The surface covered by this binder runs from a group of strands and acidic loops to a neighboring patch of helices, where polar and nonpolar side chains lie side by side. It belongs to a barstar (barnase inhibitor) domain-containing protein from Actinomycetes, and the chain shown may be just one domain of it. All structures here are computed, and the effects on binding are estimates that no experiment has tested.

Target sequence: MNFQVYVLVNEEYGDVVVAAEEIEGFFVAPEAENSKVVFHGVSEVSEERTVIEEGVLKIVDFRRQKVGEYYIGRVILGEREAGSPGGPATRVPCRFFGDRCDCPGAAKVWRRWAMGGIVEGEWLRWPAIEHCSWLHVVQNAWFTAGHRAARYGANDIVYLNGSNIYNKASFYCAFGEAVNGPGGYMGSNLDAMADCMSSNCGDGALAKIIWRDFEVSQRLLECSFVEAILDIMHEKQVDVDAC

The starting binder is a helical miniprotein of 67 residues: MKEIRRLVYQSASLLMKEDHPSILSAAVEAISFEPEGIKKLVKAMEERKEKLSPELKELLEKLKKEI

Predicted structure:
């Protein structure tokens, strides 16, 4: 069953402007040429106004609960484009005046997120090139859920599997999950990770990381990045047991 | 009033893009647009001002003028 994952809301009045199954032209490569945004599979579209000054794009799950959010600002709605009556997806072209999301893989991750039930290790089922897309969604969803930049897990020892850490994004996916559970966030860059590590919502403090297959991580990652991670862990009094 | 709402949203968006999670927590609270939440956001940005991009520093100054 298809459902409307994307809900454009007029924040000024709180009303739904567009509810759609898919969005085209919003999740784009960083250097992509500016193009129109198109909502596909539209089930709701406001007929009262075509100009929205404070548009917010919400990502919702199958229960219609907000799981992600993007501020858009001004939106101009184009005319509804329909195929045959009762045919495939209705389209609504738009102009977004705010920035688009520069993570092109995020749309696929959001569709998975909207189904709920994120399990341990699920990010590994995605190609390594998409780990940055997973991480982007983790960050957005974490704060949309009202969580803080902090350690929530209660375990004083966490485990990393170095054979799964293909790139920088893979590391942050692994570490966030190890500390905060499936879909967990512990930063997406070194400064952000250090910030998250300075706060605890759970019992005690993180004491040790057991980094299994560490040699594999060293081969896959830049030496300077691994050294920076270890420096931060030392600074935060977290013992790293490389094995 | 509308200007401060826009500034808070713009700040939250850029803070997320640049990944300033401690400040972003304050920005999310500021979306209630209560004066106390906005002051917390400004305080959090000031405490980490040296790490802010020029764009975030500009938003900080605009926010300070609105409170």
């Amino acid at each position: 069953m298809n459902f409307q994952v994307y809900v454009l809301v007029n924040e000024e009045y709180g009303d739904v402007v567009v509810a759609a199954e898919e969005i085209e032209g919003f999740f784009v490569a960083p250097e992509a040429e500016n193009s129109k945004v198109v909502f596909h599979g539209v089930s709701e579209v406001s007929e009262e106004r075509t100009v929205i000054e404070e548009g917010v794009l919400k990502i919702v799950d199958f229960r219609r609960q907000k799981v992600g959010e993007y501020y858009i600002g001004r939106v101009i709605l184009g005319e509804r484009e329909a195929g045959s009556p009762g045919g495939p997806a209705t389209r609504v072209p738009c102009r977004f005046f705010g920035d688009r999301c520069d993570c092109p893989g995020a749309a696929k991750v959001w569709r998975r997120w909207a189904m709920g039930g994120i399990v341990e290790g699920e990010w590994l089922r995605w190609p390594a090139i998409e780990h940055c897309s997973w991480l982007h969604v983790v960050q957005n969803a974490w704060f949309t859920a009202g969580h803080r930049a902090a350690r929530y897990g209660a375990n004083d020892i966490v485990y990393l599997n170095g054979s799964n850490i293909y790139n920088k994004a893979s590391f942050y996916c692994a570490f966030g999950e190890a500390v905060n559970g499936p879909g967990g966030y512990m930063g997406s860059n070194l400064d952000a990770m250090a910030d998250c590590m300075s706060s605890n919502c759970g019992d005690g403090a993180l004491a040790k990381i057991i980094w299994r297959d560490f040699e594999v991580s060293q081969r896959l990652l830049e030496c300077s990045f691994v050294e920076a991670i270890l420096d931060i862990m030392h600074e935060k009094q977290v013992d790293v047991d490389a094995c | 009033m509308k200007e401060i709402r826009r500034l808070v949203y713009q700040s939250a968006s850029l803070l997320m893009k640049e990944d300033h999670p401690s400040i972003l927590s304050a920005a999310v609270e500021a979306i209630s647009f209560e004066p106390e939440g906005i002051k917390k956001l400004v305080k959090a940005m000031e405490e980490r001002k040296e790490k802010l991009s020029p764009e975030l520093k500009e938003l900080l100054e605009k926010l300070k003028k609105e409170i």

In the binder's first helix, Lys2 pairs with target Glu12, Tyr9 lies against target Glu11, Val56 and Tyr71, and Met16 meets target Gln139 and Asn140. Asp19, in the following loop, makes hydrogen bonds to the target. The second helix brings Pro21, Leu24, Ser25 and Val28 to the region around target Phe143 and Ala149. Each step is compared with the parent sequence, meaning the best design up to that point.

The first step changes binder Ala26 to Glu, in the second helix, and is predicted to boost binding. Alanine has no stable contact with the target, whereas the longer, negatively charged glutamate forms a salt bridge with target Arg148. Binder Glu29, about a turn along the helix, now pairs with the same arginine. This charge complementarity probably accounts for the gain, and Glu26 enters the parent sequence.

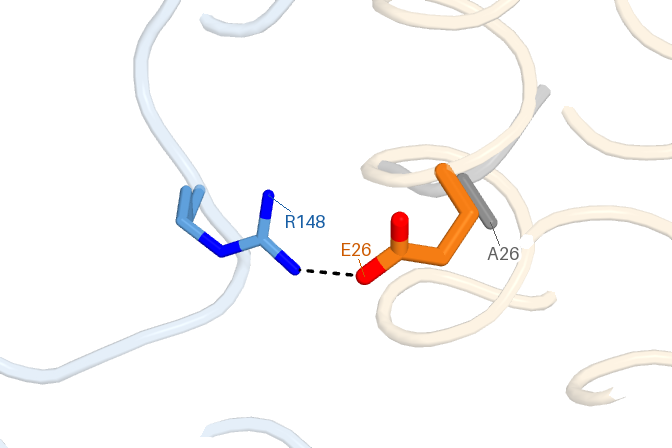
Ala26 to Glu beside target Arg148, with the old side chain in gray, the new one in orange and the target in blue. The close-ups each come from a single predicted structure, whose polar contacts are dashed; the text counts only contacts that most of the models share.

Changing Ser22 to Arg, early in the same helix, is predicted to be tolerated, with no real gain. The serine hydrogen bonds to target Asp195. The arginine rests against that aspartate without forming a salt bridge and hydrogen bonds to target Ser198 instead. One polar contact seems to substitute for another, and serine stays.

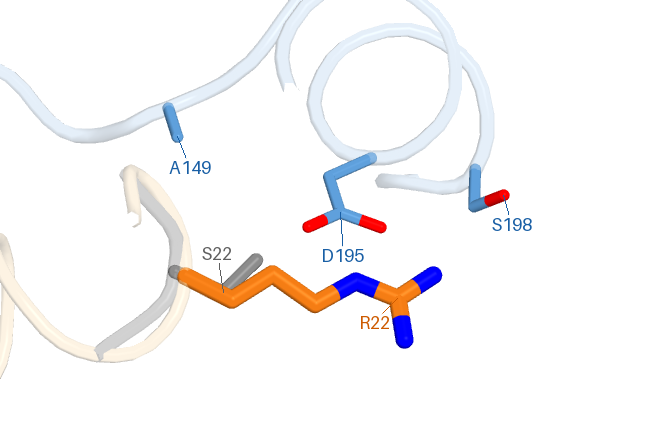
Ser22 to Arg, with target Ala149, Asp195 and Ser198.

Asp19 to Ser, in the binder's loop, is computed to be highly unfavorable. The aspartate hydrogen bonds to target Gln139, Tyr185 and Ser188, including the backbone of Ser188. With serine, the binder cannot be placed reliably on the target. A short, neutral hydroxyl presumably cannot satisfy the donors that gather around a carboxylate, and Asp19 is retained.

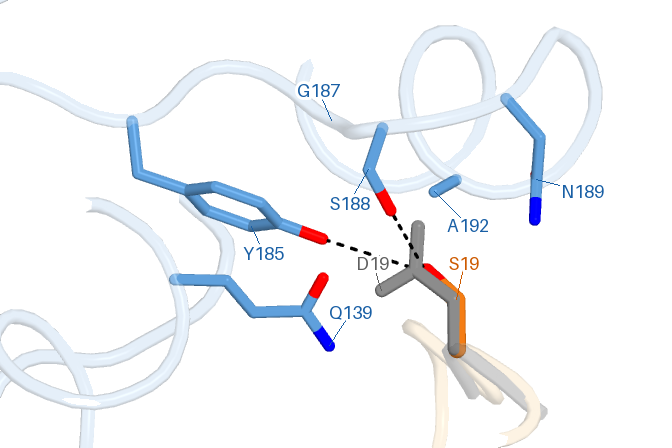
Asp19 to Ser, with target Gln139, Tyr185, Ser188 and their neighbors.

The next step combines Gln10 to Trp in the first helix with Val28 to Tyr in the second, and comes out level in the prediction. Tryptophan only grazes target Tyr71, against which the glutamine packs. Tyrosine keeps the valine's contact with target Phe143 and extends to Thr144, while binder Arg5 loses a salt bridge with target Glu11. The added aromatic bulk brings no net benefit, and neither edit is kept.

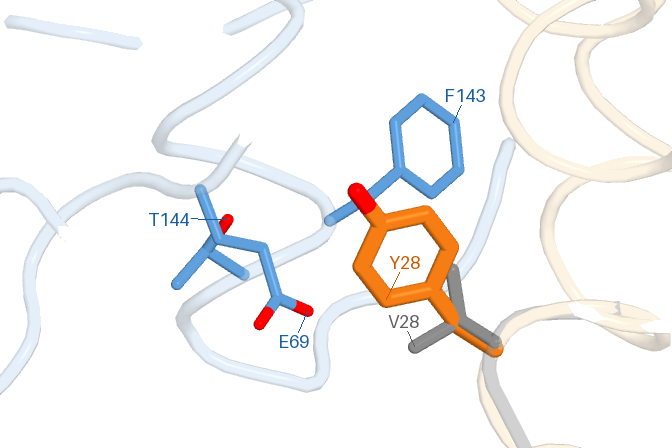
Val28 to Tyr, with target Glu69, Phe143 and Thr144.

With Glu26 to Tyr, the binder is expected to have reduced affinity. The salt bridge to target Arg148 disappears, and binder Ser25 also stops touching that residue. An aromatic ring can stack on an arginine, but this tyrosine finds no lasting partner. The position appears to reward charge more than size, and it remains glutamate.

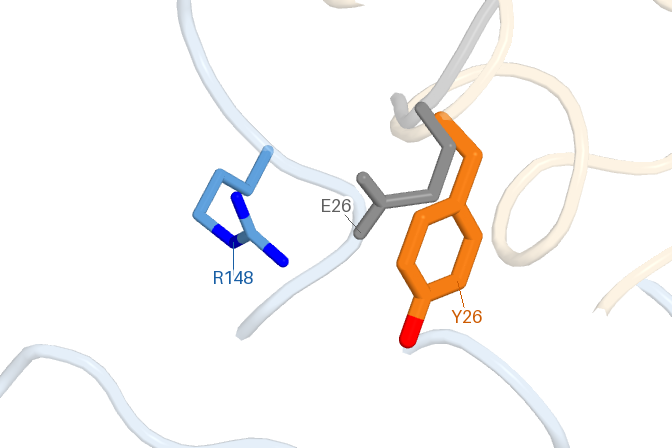
Glu26 to Tyr beside target Arg148.

Ser13 to Asn, in the first helix, leaves predicted binding about the same. Serine has only a glancing contact with target Tyr71, while asparagine hydrogen bonds to its backbone. Meanwhile binder Arg6 loses contact with target Glu54. A new hydrogen bond often yields little because it replaces bonds to water, which may apply here. The parent sequence is unchanged.

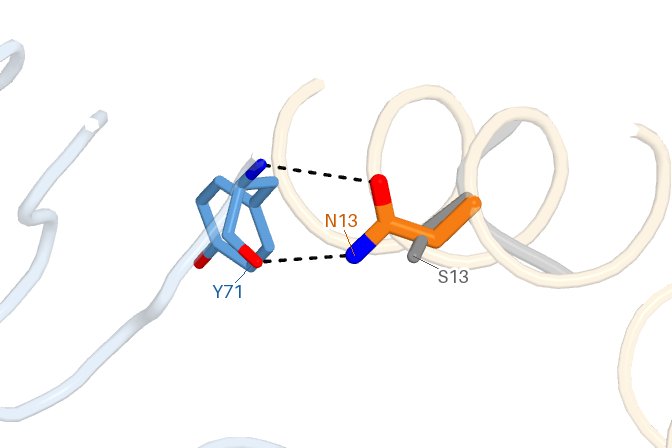
Ser13 to Asn beside target Tyr71.

Together, Lys17 to Gln and Glu26 to Gln are predicted to be severely damaging. The lysine, in the first helix, just brushes target Asp99 and Asp102, and its replacement brushes only Asp99. Gln26 has nearly the shape of glutamate but fails to hold target Arg148. Each edit removes a charge facing an opposite one, so both may contribute, and both are discarded.

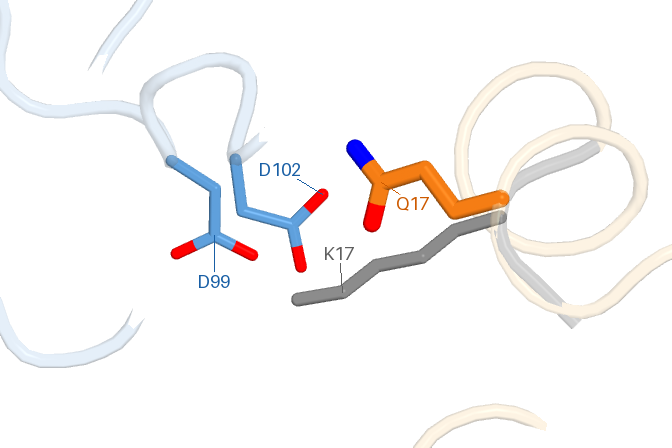
Lys17 to Gln, with target Asp99 and Asp102.

Pairing Gln10 to Met with Arg48 to Lys gives a design that comes out ahead in the prediction. Methionine packs against target Tyr71 as glutamine does, but offers the ring a less polar surface. In the binder's third helix, Lys48 forms a salt bridge with target Asp195, which the arginine scarcely reaches. Either change could explain the gain, and both pass into the parent sequence.

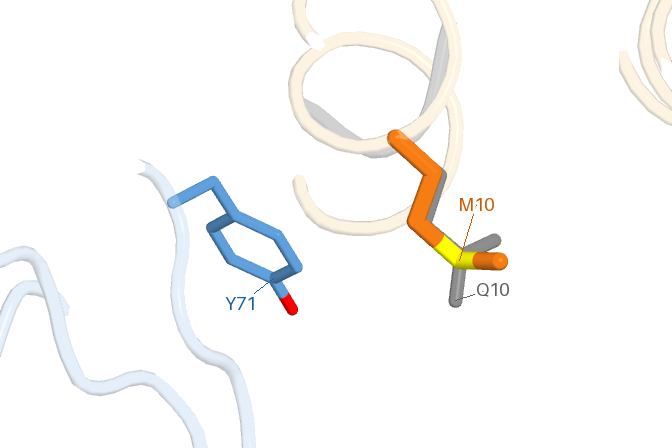
Gln10 to Met beside target Tyr71.

Asp19 to Phe is predicted to diminish binding sharply. Again the model gives no dependable arrangement of the complex, so the new contacts cannot be read. Phenylalanine brings a bulky ring and no hydrogen-bonding group to the site formed by target Gln139, Tyr185 and Ser188, and would probably leave their polar groups unsatisfied. The aspartate stays.

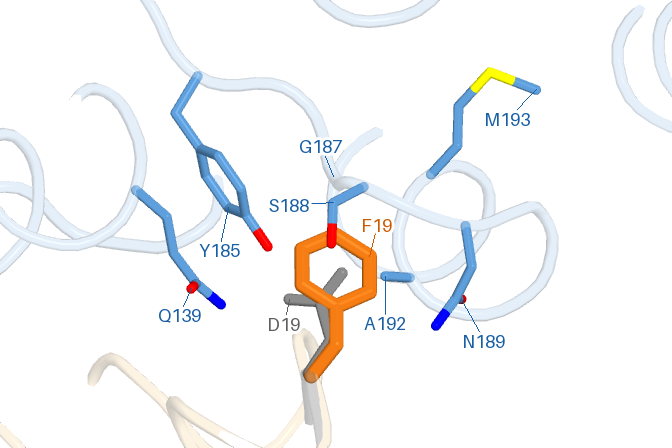
Asp19 to Phe, laid onto the parent sequence's pose, with target Gln139, Tyr185, Ser188 and nearby residues.

Tyr9 to Arg, in the first helix, is expected to enhance affinity. Tyrosine hydrogen bonds to target Glu11 and packs against Val56 and Tyr71. Arginine preserves the packing on the latter pair and forms salt bridges with target Glu11 and Glu69. Binder Arg5 gives up its own bridge to Glu11, while binder Phe33 settles against that residue. Arginine seems to suit this mixed site, with a long stem for its nonpolar part and a broad charged tip for its acids. The edit is carried forward.

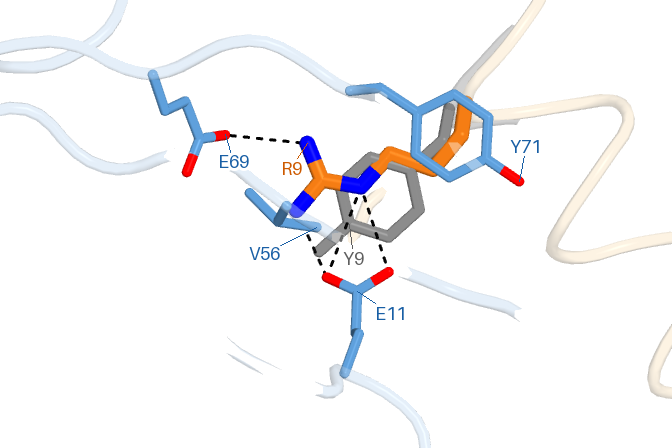
Tyr9 to Arg, with target Glu11, Val56, Glu69 and Tyr71.

A step with Pro21 to Leu and Ile31 to Val, both in the second helix, comes out far behind in the prediction. Proline nestles among target Ala149, Tyr185, Ala192, Asp195 and Cys196. Leucine keeps most of these partners, trading Asp195 for Phe143, and binder Asp19 loses contact with target Ala192. Val31 lacks the isoleucine's faint contact with target Glu11 and Glu69. These shifts hardly explain so large a loss. Proline may help shape the start of the helix, but its role is not isolated, and both edits are dropped.

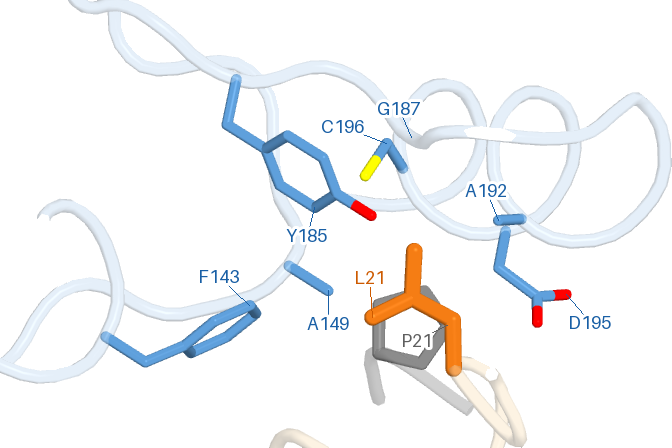
Pro21 to Leu, with target Phe143, Ala149, Tyr185, Ala192, Asp195 and Cys196.

For Lys2 to Arg, the computed effect is essentially neutral. Arginine keeps the lysine's salt bridge with target Glu12 and adds one with Glu54, which also pairs with binder Arg5. Charged pairs near the end of a helix are often exposed to water and may add little. Lys2 remains in the parent sequence.

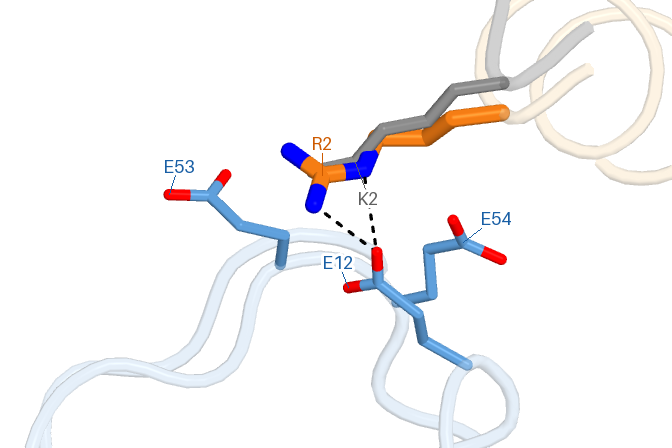
Lys2 to Arg, with target Glu12, Glu53 and Glu54.

Arg6 to Lys with Arg9 to Glu, both in the first helix, is expected to reduce affinity greatly. Lys6 packs against target Glu54, which the arginine only skims. Glu9 still touches target Tyr71, but forfeits the bridges to Glu11 and Glu69 and puts a negative charge near Glu11. Binder Lys2 and Phe33 lose their partners too, although binder Lys17 gains a bridge to target Asp99. The charge reversal is the likelier cause, though it is not tested alone. Neither edit is adopted.

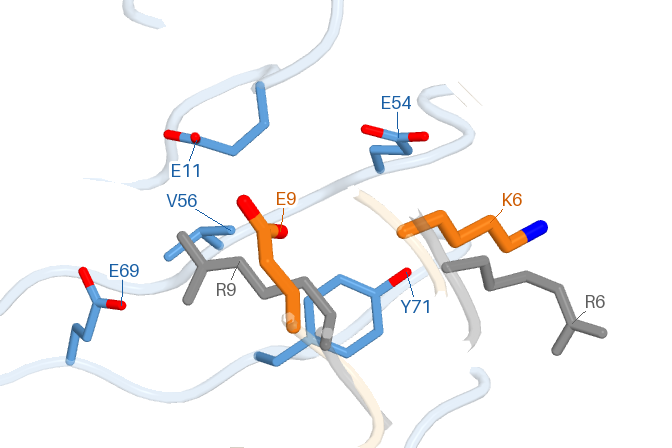
Arg9 to Glu and Arg6 to Lys, with target Glu11, Glu54, Val56, Glu69 and Tyr71.

Ser22 to Asp is computed to be unfavorable. In the parent sequence, Ser22 hydrogen bonds to target Asp195 through both side chain and backbone. Aspartate loses these bonds and sets one carboxylate beside another, and binder Pro21 also loses touch with Asp195. Since arginine is tolerated here, repulsion is a more plausible explanation than size. Serine is kept.

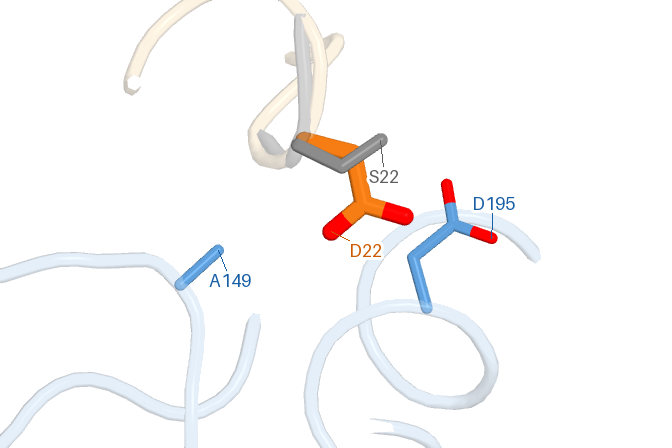
Ser22 to Asp, with target Ala149 and Asp195.

Asp19 to Glu is predicted to be tolerated, with little change either way. The longer side chain keeps the hydrogen bonds to target Tyr185 and Ser188 and exchanges Gln139 for Asn189. Set beside the serine and phenylalanine results, this suggests that the site needs a carboxylate and allows some freedom in its reach. The parent sequence keeps aspartate.

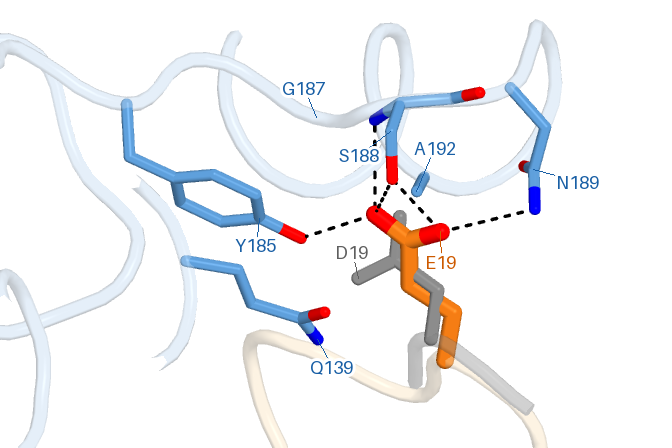
Asp19 to Glu, with target Gln139, Tyr185, Ser188 and Asn189.

The combination of Arg9 to Lys and Glu18 to Leu is predicted to diminish binding substantially. Lysine retains the bridges to target Glu11 and Glu69, but loses Val56 and comes near the like charge of target Lys66. Leu18, at the end of the first helix, gives up the glutamate's slight contact with target Asn189. Elsewhere, binder Lys2 and Phe33 lose their partners, while binder Arg6, Lys17 and Val28 gain contacts with target Glu54, Asp99 and Gly146, respectively. Positive charge alone may not suffice at position 9, but the leucine could also be responsible. Both edits are set aside.

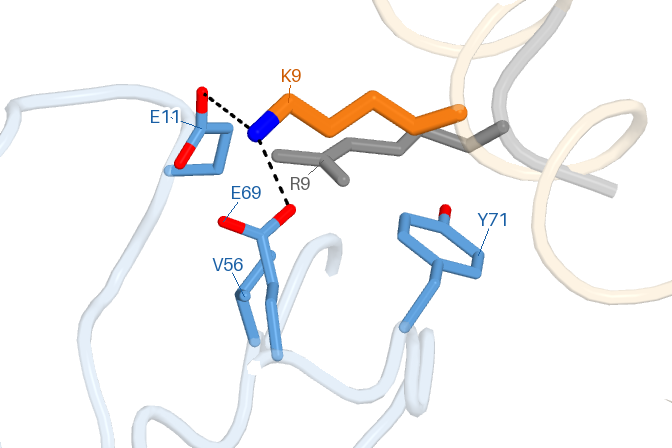
Arg9 to Lys, with target Glu11, Val56, Glu69 and Tyr71.

Phe33 to Pro, in the loop after the second helix, comes out behind in the prediction. Phenylalanine packs against target Glu11, whereas proline makes no persistent contact, and binder Arg5 lies against Glu11 instead. The loss may reflect the missing ring or proline's constraint on the loop. Phe33 is retained.

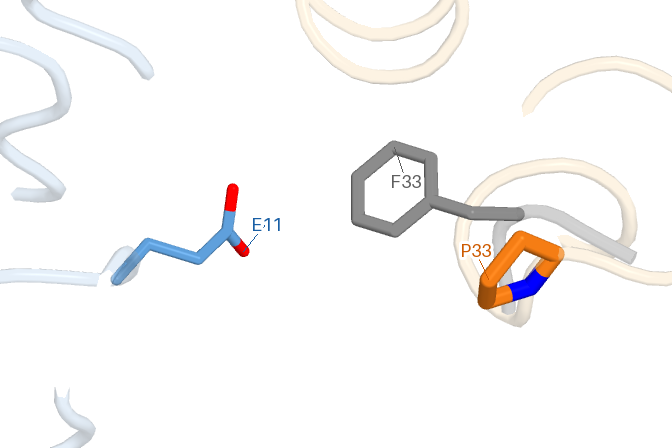
Phe33 to Pro beside target Glu11.

The best design overall carries Tyr9 to Arg, Gln10 to Met, Ala26 to Glu and Arg48 to Lys. It comes out far ahead of the starting binder in the prediction, and its interface is modeled with confidence.

Its sequence is: MKEIRRLVRMSASLLMKEDHPSILSEAVEAISFEPEGIKKLVKAMEEKKEKLSPELKELLEKLKKEI

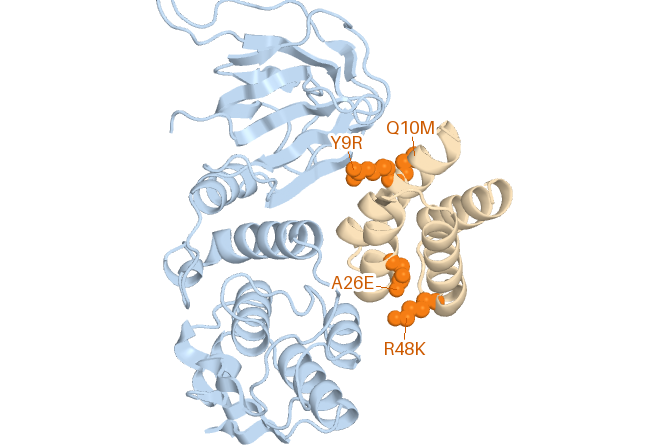
The final complex, with the target in pale blue, the binder in pale orange and the side chains that differ from the start as orange spheres.

For this target, the predictions favor a carboxylate at binder position 19, facing target Tyr185 and Ser188, and a glutamate at 26 to meet target Arg148. They favor arginine at binder position 9, between target Glu11 and Glu69, with Phe33 also against Glu11. Serine or arginine suits binder position 22 near target Asp195, and Met10 and Lys48 are favored as a pair. The modeled nonpolar contacts include binder Pro21 beside target Tyr185 and Cys196, and binder Leu24 and Val28 on target Phe143. The predictions argue against an acid at binder position 22, serine or phenylalanine at 19, a neutral side chain at 26 and proline at 33. With less certainty, because the edits come in pairs, they also discourage glutamate or lysine at 9 and leucine at 21.